Mutating an antibody Fv against an HTH HARE-type domain

The target was an HTH HARE-type domain-containing protein from Candidatus Edwardsbacteria, possibly just one domain of it. Its site combined helical residues, including E17, E28, T31, V32, E35 and K36, with loop residues such as M1, I3, F19, K22, G37 and Y38.

Target sequence: MEIVRKAPAALNLLWKEGFFKKDKSIAEVETVLHEKGYNFGSATRKALERTKFLMQKGERGNRRFIQKHPYVEIKNEKHK

Starting antibody: VH: QVQLQESGPGLVAPSQSLSITCTVSGFSLTDYNINWVRQPPGKGLEWLGMIYFNGRTGYNSALKSRLSISKDNSKSQVFLKMNSLHTDDTARYYCARFGSVKTPYWGQGTTLTVSS VL: DIVLTQSPASLSASVGETVTITCRASGNVQVSFAWYQQKQGKSPQLLVYYATLLADGVPSRFSGSGSGTQYSLKINSLQPDDFGSYYCQHSKGKPRTFGGGTKLEIK

Computed backbone of the complex, before any changes:
Amino acid sequence: MEIVRKAPAALNLLWKEGFFKKDKSIAEVETVLHEKGYNFGSATRKALERTKFLMQKGERGNRRFIQKHPYVEIKNEKHK
Amino acid sequence: QVQLQESGPGLVAPSQSLSITCTVSGFSLTDYNINWVRQPPGKGLEWLGMIYFNGRTGYNSALKSRLSISKDNSKSQVFLKMNSLHTDDTARYYCARFGSVKTPYWGQGTTLTVSS
Amino acid sequence: DIVLTQSPASLSASVGETVTITCRASGNVQVSFAWYQQKQGKSPQLLVYYATLLADGVPSRFSGSGSGTQYSLKINSLQPDDFGSYYCQHSKGKPRTFGGGTKLEIK
């Protein structure tokens, strides 16, 4: 399992684990990240709103997030 | 292959201290959190505490004053220390890699008996 | 601290039956919720994580449901291998806690 340092990478990890197979609130995302030992503050919300593999549902202030498709390994030029 | 193995003293007198070592293989302690869980004979599971990949710790509030969890990443070892033992601390003690992973790994557990 | 109230404490059922085990949390655990099976003399084994996802190798006759404070594990068409103890667990904050357990016995 890869250690993540920024919110976008953390969301990719959750996507890989199947967390977004059902829709999730921001509070649920923050709870699971805190359980893993991460705290990205407001960056979590920003990453959720910008993440391409997630579809957003609901109104501002009550958004939920669900994967558009199952996890696909994302090639990264900084891949170690 | 991922493995966790607990080792401890087996039998300890009341008021003494417990030290249990969890030795891991197949993964790095810098990449995973480790949890401690105990189970008294014939009873349910009780979470004791955890140590995060970055060395932060968290403890069961009821036991916090008596517990200390630490690790040595280079030796692949996690340590559970518990002070001021009571007969109620008699249990099987497990270390486990669980939480955010969908395939957690548990050790076999080691039995501690607290008896005079 | 969030307390998990698991029910029933014990349950007798026959092969082929469907059973449901419930777990109520004293506060919202935000789907940081899991179910474990424990066979006598063995370490616990994960069945369900994130409230609804089956762990690898777990048969589809197991299903988890719930959110917030109410969670359930359903076992359809019980098999001989399903008898044992079941525990719910939450992992929101500290302490993480287990429910009191349910012993599932053959009738």
């Amino acid at each position: 399992m890869e250690i993540v340092r920024k919110a976008p990478a953390a969301l990719n990890l959750l996507w890989k684990e199947g967390f977004f197979k059902k829709d999730k609130s921001i509070a649920e995302v923050e709870t699971v990240l805190h359980e893993k030992g991460y705290n990205f503050g407001s960056a979590t919300r920003k990453a959720l709103e910008r993440t391409k593999f997630l579809m957003q549902k609901g109104e501002r202030g009550n958004r939920r997030f669900i994967q558009k498709h199952p996890y696909v390994e994302i090639k990264n030029e900084k891949h170690k | 292959q991922v493995q966790l193995q607990e080792s401890g003293p087996g039998l300890v007198a009341p008021s003494q201290s417990l030290s249990i070592t969890c030795t891991v293989s197949g993964f790095s302690l810098t990449d995973y959190n480790i949890n401690w869980v105990r189970q008294p004979p014939g009873k349910g599971l009780e979470w004791l505490g955890m140590i995060y990949f970055n060395g932060r710790t968290g403890y069961n509030s009821a036991l916090k004053s008596r517990l200390s969890i630490s690790k040595d990443n280079s030796k692949s070892q996690v340590f559970l220390k518990m002070n001021s033992l009571h007969t109620d601390d008699t249990a099987r003690y497990y270390c486990a890699r669980f939480g955010s992973v969908k395939t957690p790994y548990w050790g076999q557990g080691t039995t501690l008996t607290v008896s005079s | 601290d969030i307390v998990l109230t698991q029910s029933p404490a014990s349950l007798s059922a026959s092969v082929g039956e469907t059973v449901t085990i419930t777990c109520r949390a004293s506060g919202n655990v935000q789907v940081s919720f899991a179910w474990y099976q424990q066979k006598q003399g063995k370490s616990p084994q994960l069945l369900v994580y994130y409230a609804t996802l089956l762990a690898d190798g777990v048969p589809s006759r197991f299903s988890g449901s719930g959110s917030g404070t109410q969670y359930s594990l359903k076992i359809n068409s019980l098999q001989p291998d399903d008898f044992g103890s079941y525990y719910c667990q939450h992992s929101k904050g500290k302490p993480r806690t287990f429910g009191g357990g349910t012993k599932l016995e053959i009738k």

Numbering is sequential along each chain. Antibody residues are labelled heavy or light, and all others belong to the target. Every structure and effect on binding here was a computational prediction, not a measurement. Each variant was compared with the parent, the best design up to that point.

The first variant combined heavy D31->L and light Y50->R. The aspartate had rested against I3, while the tyrosine hydrogen-bonded to E17 and lay against F19 and V32. The pair was predicted to weaken affinity greatly, and the parent was kept. The variant could not be placed reliably on the target. Losing a ring that served both polar and hydrophobic partners was a plausible cause, but the mutations were not tested separately.

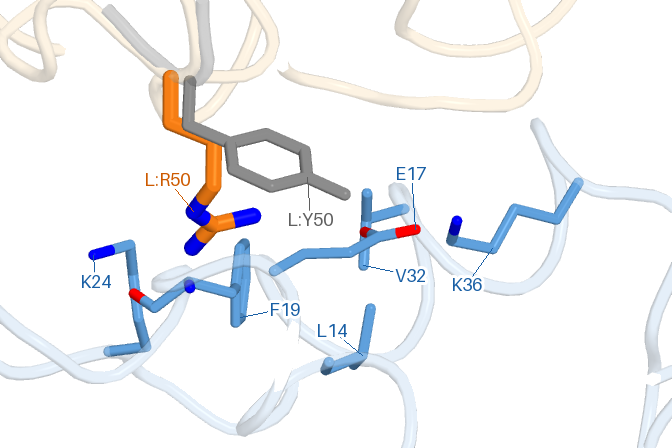
Light Y50->R, overlaid on the parent's pose near target E17, F19 and V32, with the old side chain gray, the new one orange and target residues blue. Here and below, any dashes link polar atoms that lie close in one sampled model; the description keeps to bonds found in a majority of the models.

Heavy F53->M replaced a CDR-H2 ring that touched I3, G37 and Y38. Under this mutation, predicted binding was worse, so it was dropped. Methionine reached only Y38, and heavy R56 lost its hydrogen bond to the G37 backbone. A flexible chain probably covered this patch less well than a flat ring.

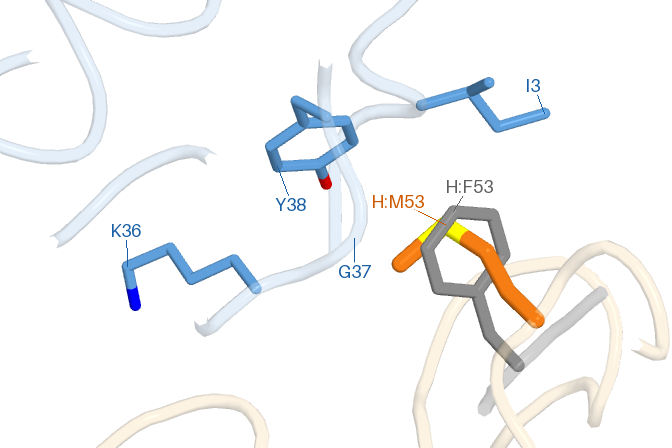
Heavy F53->M beside target I3, G37 and Y38.

Heavy M50->A and heavy Y52->I came together in CDR-H2, where the methionine grazed E35 and the tyrosine lay against K36 and G37. Introduced into the parent, they were a setback for predicted binding and were discarded. Alanine made no consistent contact, isoleucine only brushed G37, and heavy S100 lost its hydrogen bond to K36. Both side chains had shrunk, so either might have left a gap.

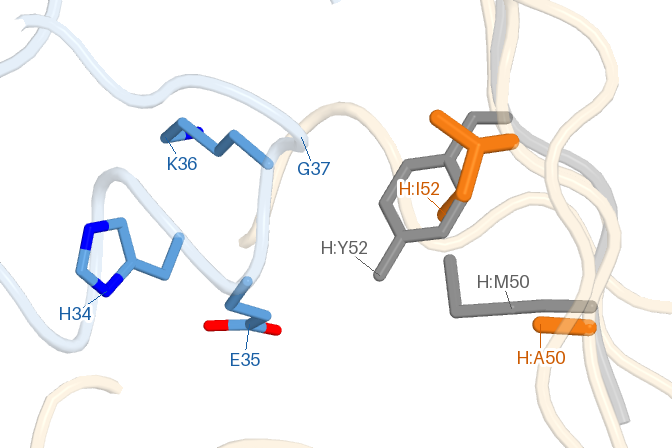
Heavy Y52->I and heavy M50->A near target E35, K36 and G37.

Heavy Y52->W changed that same tyrosine, the neighbor of K36 and G37, on its own. Once it was in place, the antibody was predicted to bind more tightly, and this variant became the parent. Tryptophan stayed against G37 and hydrogen-bonded to the E35 backbone, presumably through its ring NH. This seemed to outweigh the loss of hydrogen bonds from heavy R56 to G37 and heavy S100 to K36. Glycine leaves the backbone exposed, which can suit a broad ring.

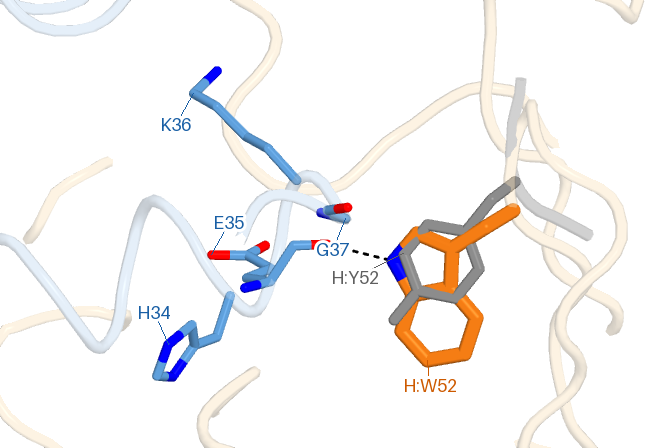
Heavy Y52->W beside target E35, K36 and G37.

Heavy F53->L returned to the ring contacting I3, G37 and Y38. Judged against the parent, the variant's modelled hold was looser, and phenylalanine stayed. Leucine only skimmed K36 and Y38. Heavy N33 gained a hydrogen bond to the E35 backbone, but heavy Y32 lost its bond to M1. As with methionine, hydrophobicity alone apparently could not replace the aromatic surface.

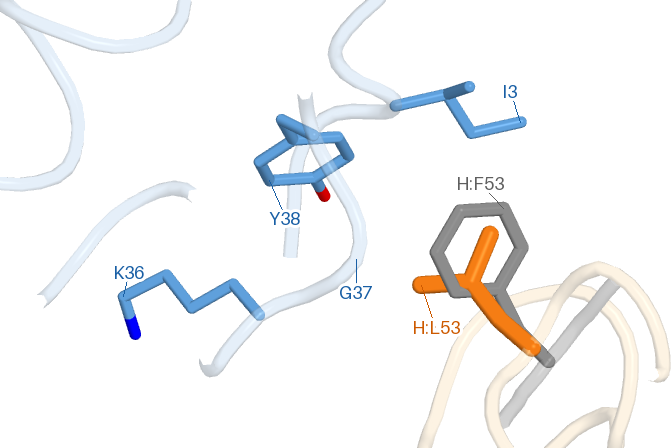
Heavy F53->L near target I3, K36 and Y38.

Heavy D31->Y altered the CDR-H1 aspartate beside I3. It left predicted affinity about as it was and was not retained. Tyrosine also touched I3, but heavy F53 no longer did, so the new ring may merely have traded one contact for another.

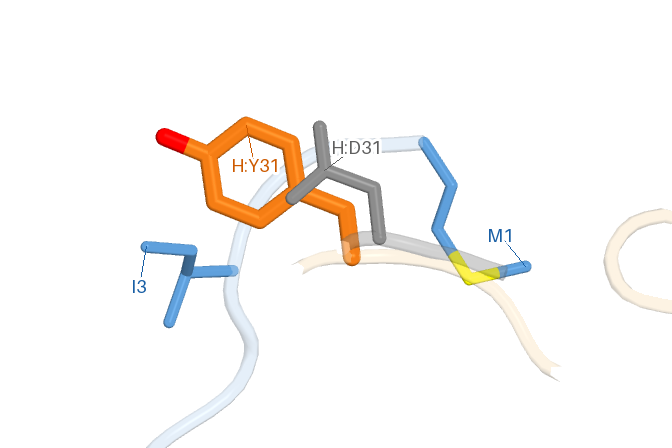
Heavy D31->Y beside target M1 and I3.

The next variant paired light T52->D with light S91->R. The threonine, in CDR-L2, had marginal contact with K22, and the serine, in CDR-L3, sat against E35. With these mutations, computed binding was better, and both entered the parent. The aspartate formed a salt bridge with K22 and the arginine formed one with E35. Light S32 also gained a hydrogen bond to E35, while light R96 gave up its salt bridge there. Matching opposite charges probably helped, although neither mutation could be credited alone.

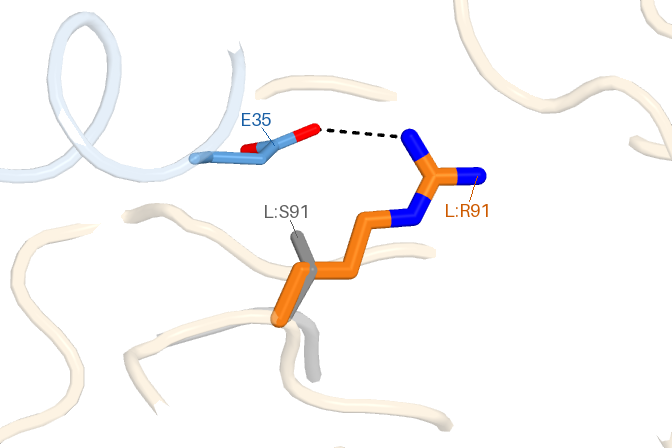
Light S91->R beside target E35.

Heavy D31->N swapped the acid next to I3 for its uncharged amide. This was a roughly neutral change for predicted binding, and the parent stood. Asparagine kept the I3 contact, suggesting that the negative charge mattered little beside this hydrophobic residue.

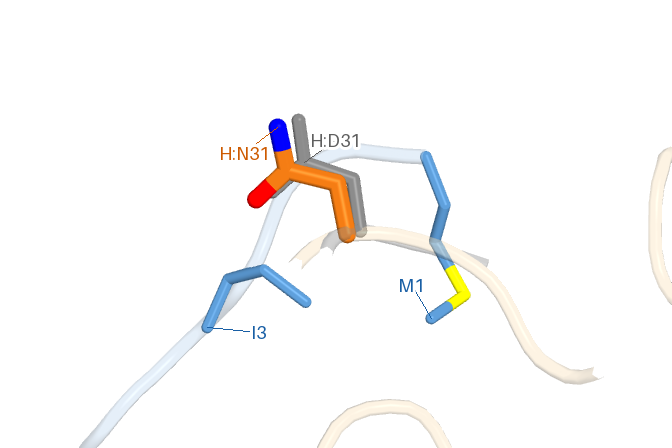
Heavy D31->N beside target M1 and I3.

Light L53->W enlarged a CDR-L2 residue resting on G18. With tryptophan there, the antibody was expected to bind more loosely, so leucine stayed. The ring touched K21 as well as G18, but light Y49 lost its hydrogen bond to the E17 backbone and light Y50 no longer lay against E17. The added bulk likely disturbed its neighbors, costing more than the new contact gave.

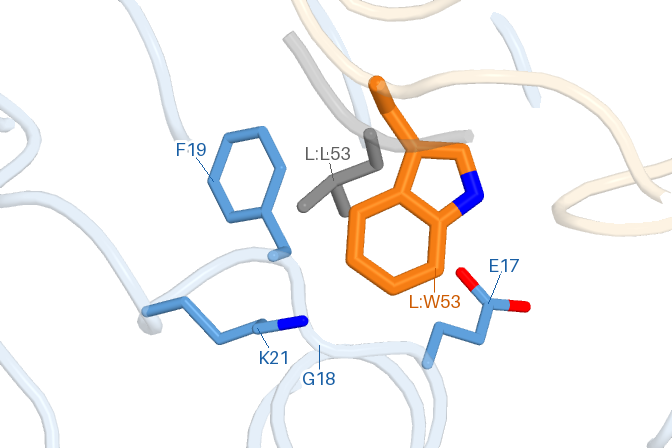
Light L53->W near target E17, G18 and K21.

Heavy Y32->F removed the hydroxyl from a CDR-H1 tyrosine that touched M1 and hydrogen-bonded to its backbone. The predicted hold was neither clearly firmer nor looser than the parent's, and the mutation was set aside. Phenylalanine had no lasting contact with the target. Chain ends are often mobile, which might explain why losing M1 cost so little.

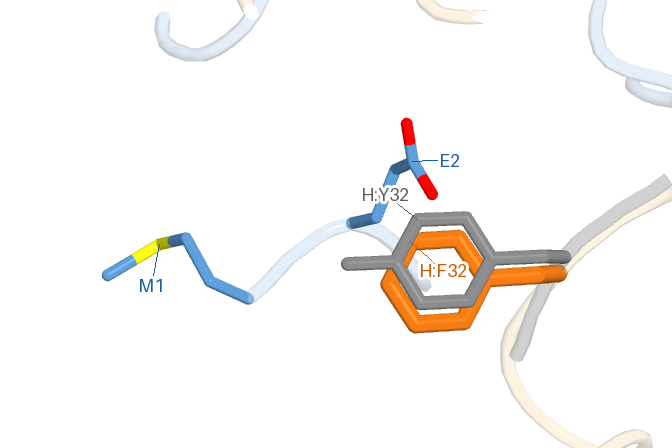
Heavy Y32->F near target M1 and E2.

Light R96->W replaced a CDR-L3 arginine that, in this parent, touched E35 and hydrogen-bonded to its backbone. The mutation improved predicted affinity and was carried forward. Tryptophan remained against E35 without the hydrogen bond, so the contacts alone did not explain the gain. With light R91 now supplying the salt bridge, a second positive charge may have been redundant, and a rigid ring may have filled the space better.

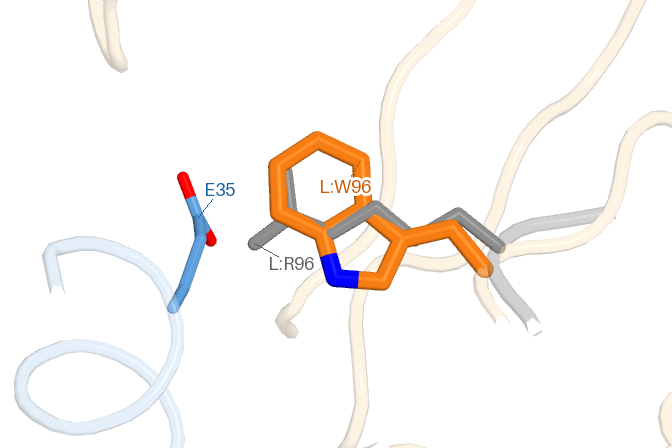
Light R96->W beside target E35.

Light Q30->Y changed a CDR-L1 glutamine lying along A27, E28 and T31. Under this mutation, modelled binding was essentially unaffected, and glutamine was kept. Tyrosine met the same residues, apparently finding nothing extra on this face of the helix.

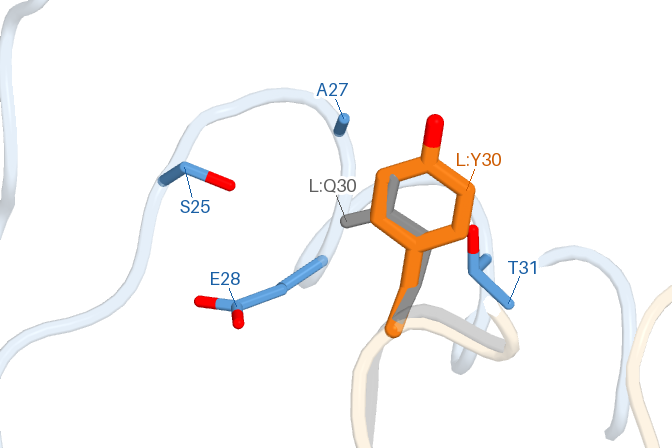
Light Q30->Y beside target A27, E28 and T31.

Heavy V101->W was combined with light K92->D. The valine, in CDR-H3, touched E17, and the lysine, in CDR-L3, touched T31. Together the mutations were a setback for predicted binding, and neither was kept. Tryptophan still contacted E17, but aspartate scarcely reached T31. Heavy S100 lost a hydrogen bond to E35, and light Q30 came away from A27 and T31. Crowding by the ring, or a new acid near a helix bearing E28 and E35, could have been responsible.

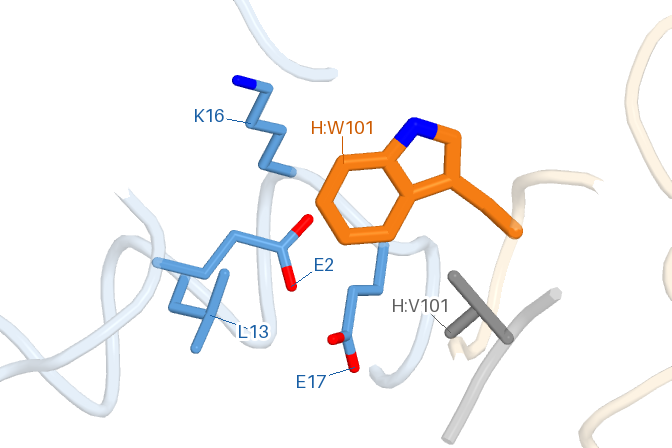
Heavy V101->W near target K16 and E17.

Heavy F53->W enlarged the ring that now contacted M1, I3, G37 and Y38. Once it was made, the antibody was predicted to bind much as before, and the parent remained. Tryptophan kept I3 and Y38, gave up M1 and G37, and hydrogen-bonded to the K36 backbone. Set beside methionine and leucine, this suggested that being aromatic mattered more here than the exact ring size.

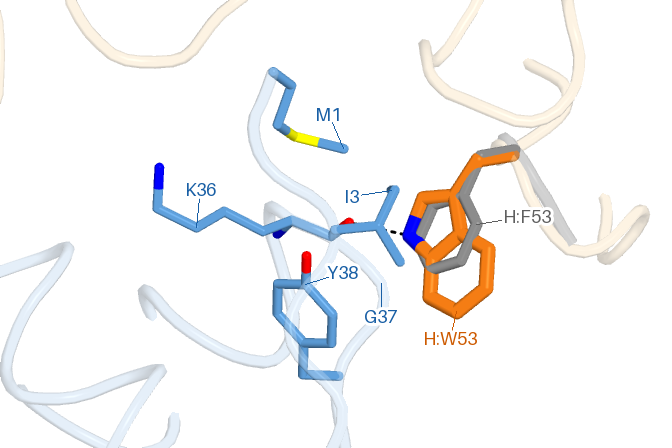
Heavy F53->W among target I3, K36, G37 and Y38.

Light Q30->F revisited the glutamine along A27, E28 and T31. Against the parent, its computed hold was about equally firm, so it was not adopted. Phenylalanine made the same contacts as glutamine and tyrosine, implying little preference among them at this position.

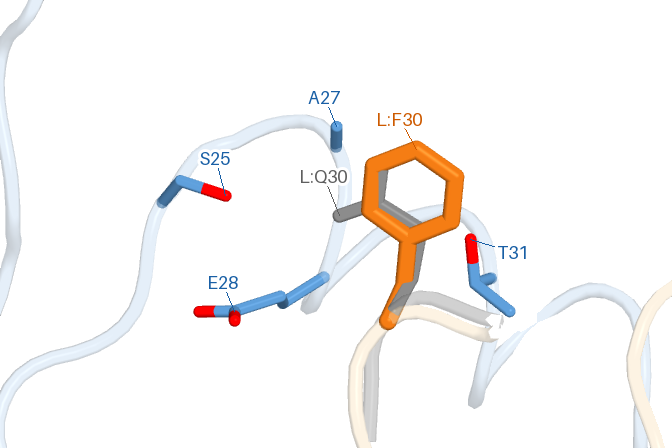
Light Q30->F beside target A27, E28 and T31.

The best design overall carried heavy Y52->W, light T52->D, light S91->R and light R96->W. It was predicted to bind far better than the starting antibody, with a confidently modelled interface.

Final antibody: VH: QVQLQESGPGLVAPSQSLSITCTVSGFSLTDYNINWVRQPPGKGLEWLGMIWFNGRTGYNSALKSRLSISKDNSKSQVFLKMNSLHTDDTARYYCARFGSVKTPYWGQGTTLTVSS VL: DIVLTQSPASLSASVGETVTITCRASGNVQVSFAWYQQKQGKSPQLLVYYADLLADGVPSRFSGSGSGTQYSLKINSLQPDDFGSYYCQHRKGKPWTFGGGTKLEIK

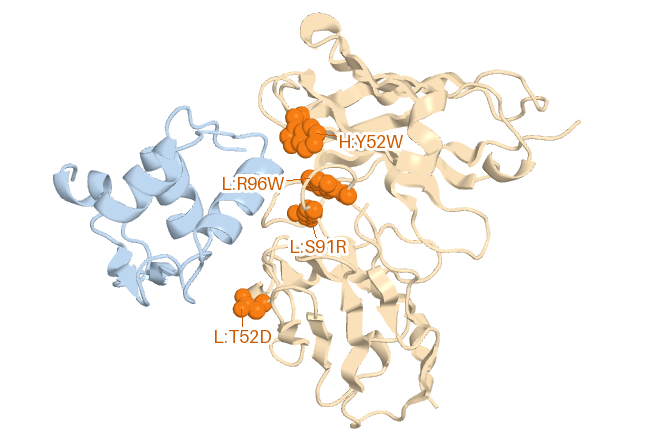
The whole final complex, with the target pale blue, the antibody pale orange and side chains that differ from the start as orange spheres.

For this target, the predictions favored an interface centered on E35, with a positive charge at light 91, tryptophan beside it at light 96, and hydrogen bonds from light S32 and heavy S100. An acid at light 52 complemented K22, though it was tested only together with light R91. The stretch from E35 to Y38, along with I3, favored aromatic rings: tryptophan at heavy 52, and phenylalanine or tryptophan at heavy 53. Light Y49 and light Y50 held E17, with the latter also covering F19 and V32, and looked worth preserving.

Heavy 31, heavy 32 and light 30 tolerated the single mutations tried but offered no predicted gain. The predictions argued against non-aromatic replacements at heavy 53 and a bulky ring at light 53. Less certainly, because they came from paired mutations, they also argued against arginine at light 50, smaller side chains at heavy 50 and heavy 52, and tryptophan at heavy 101 combined with an acid at light 92.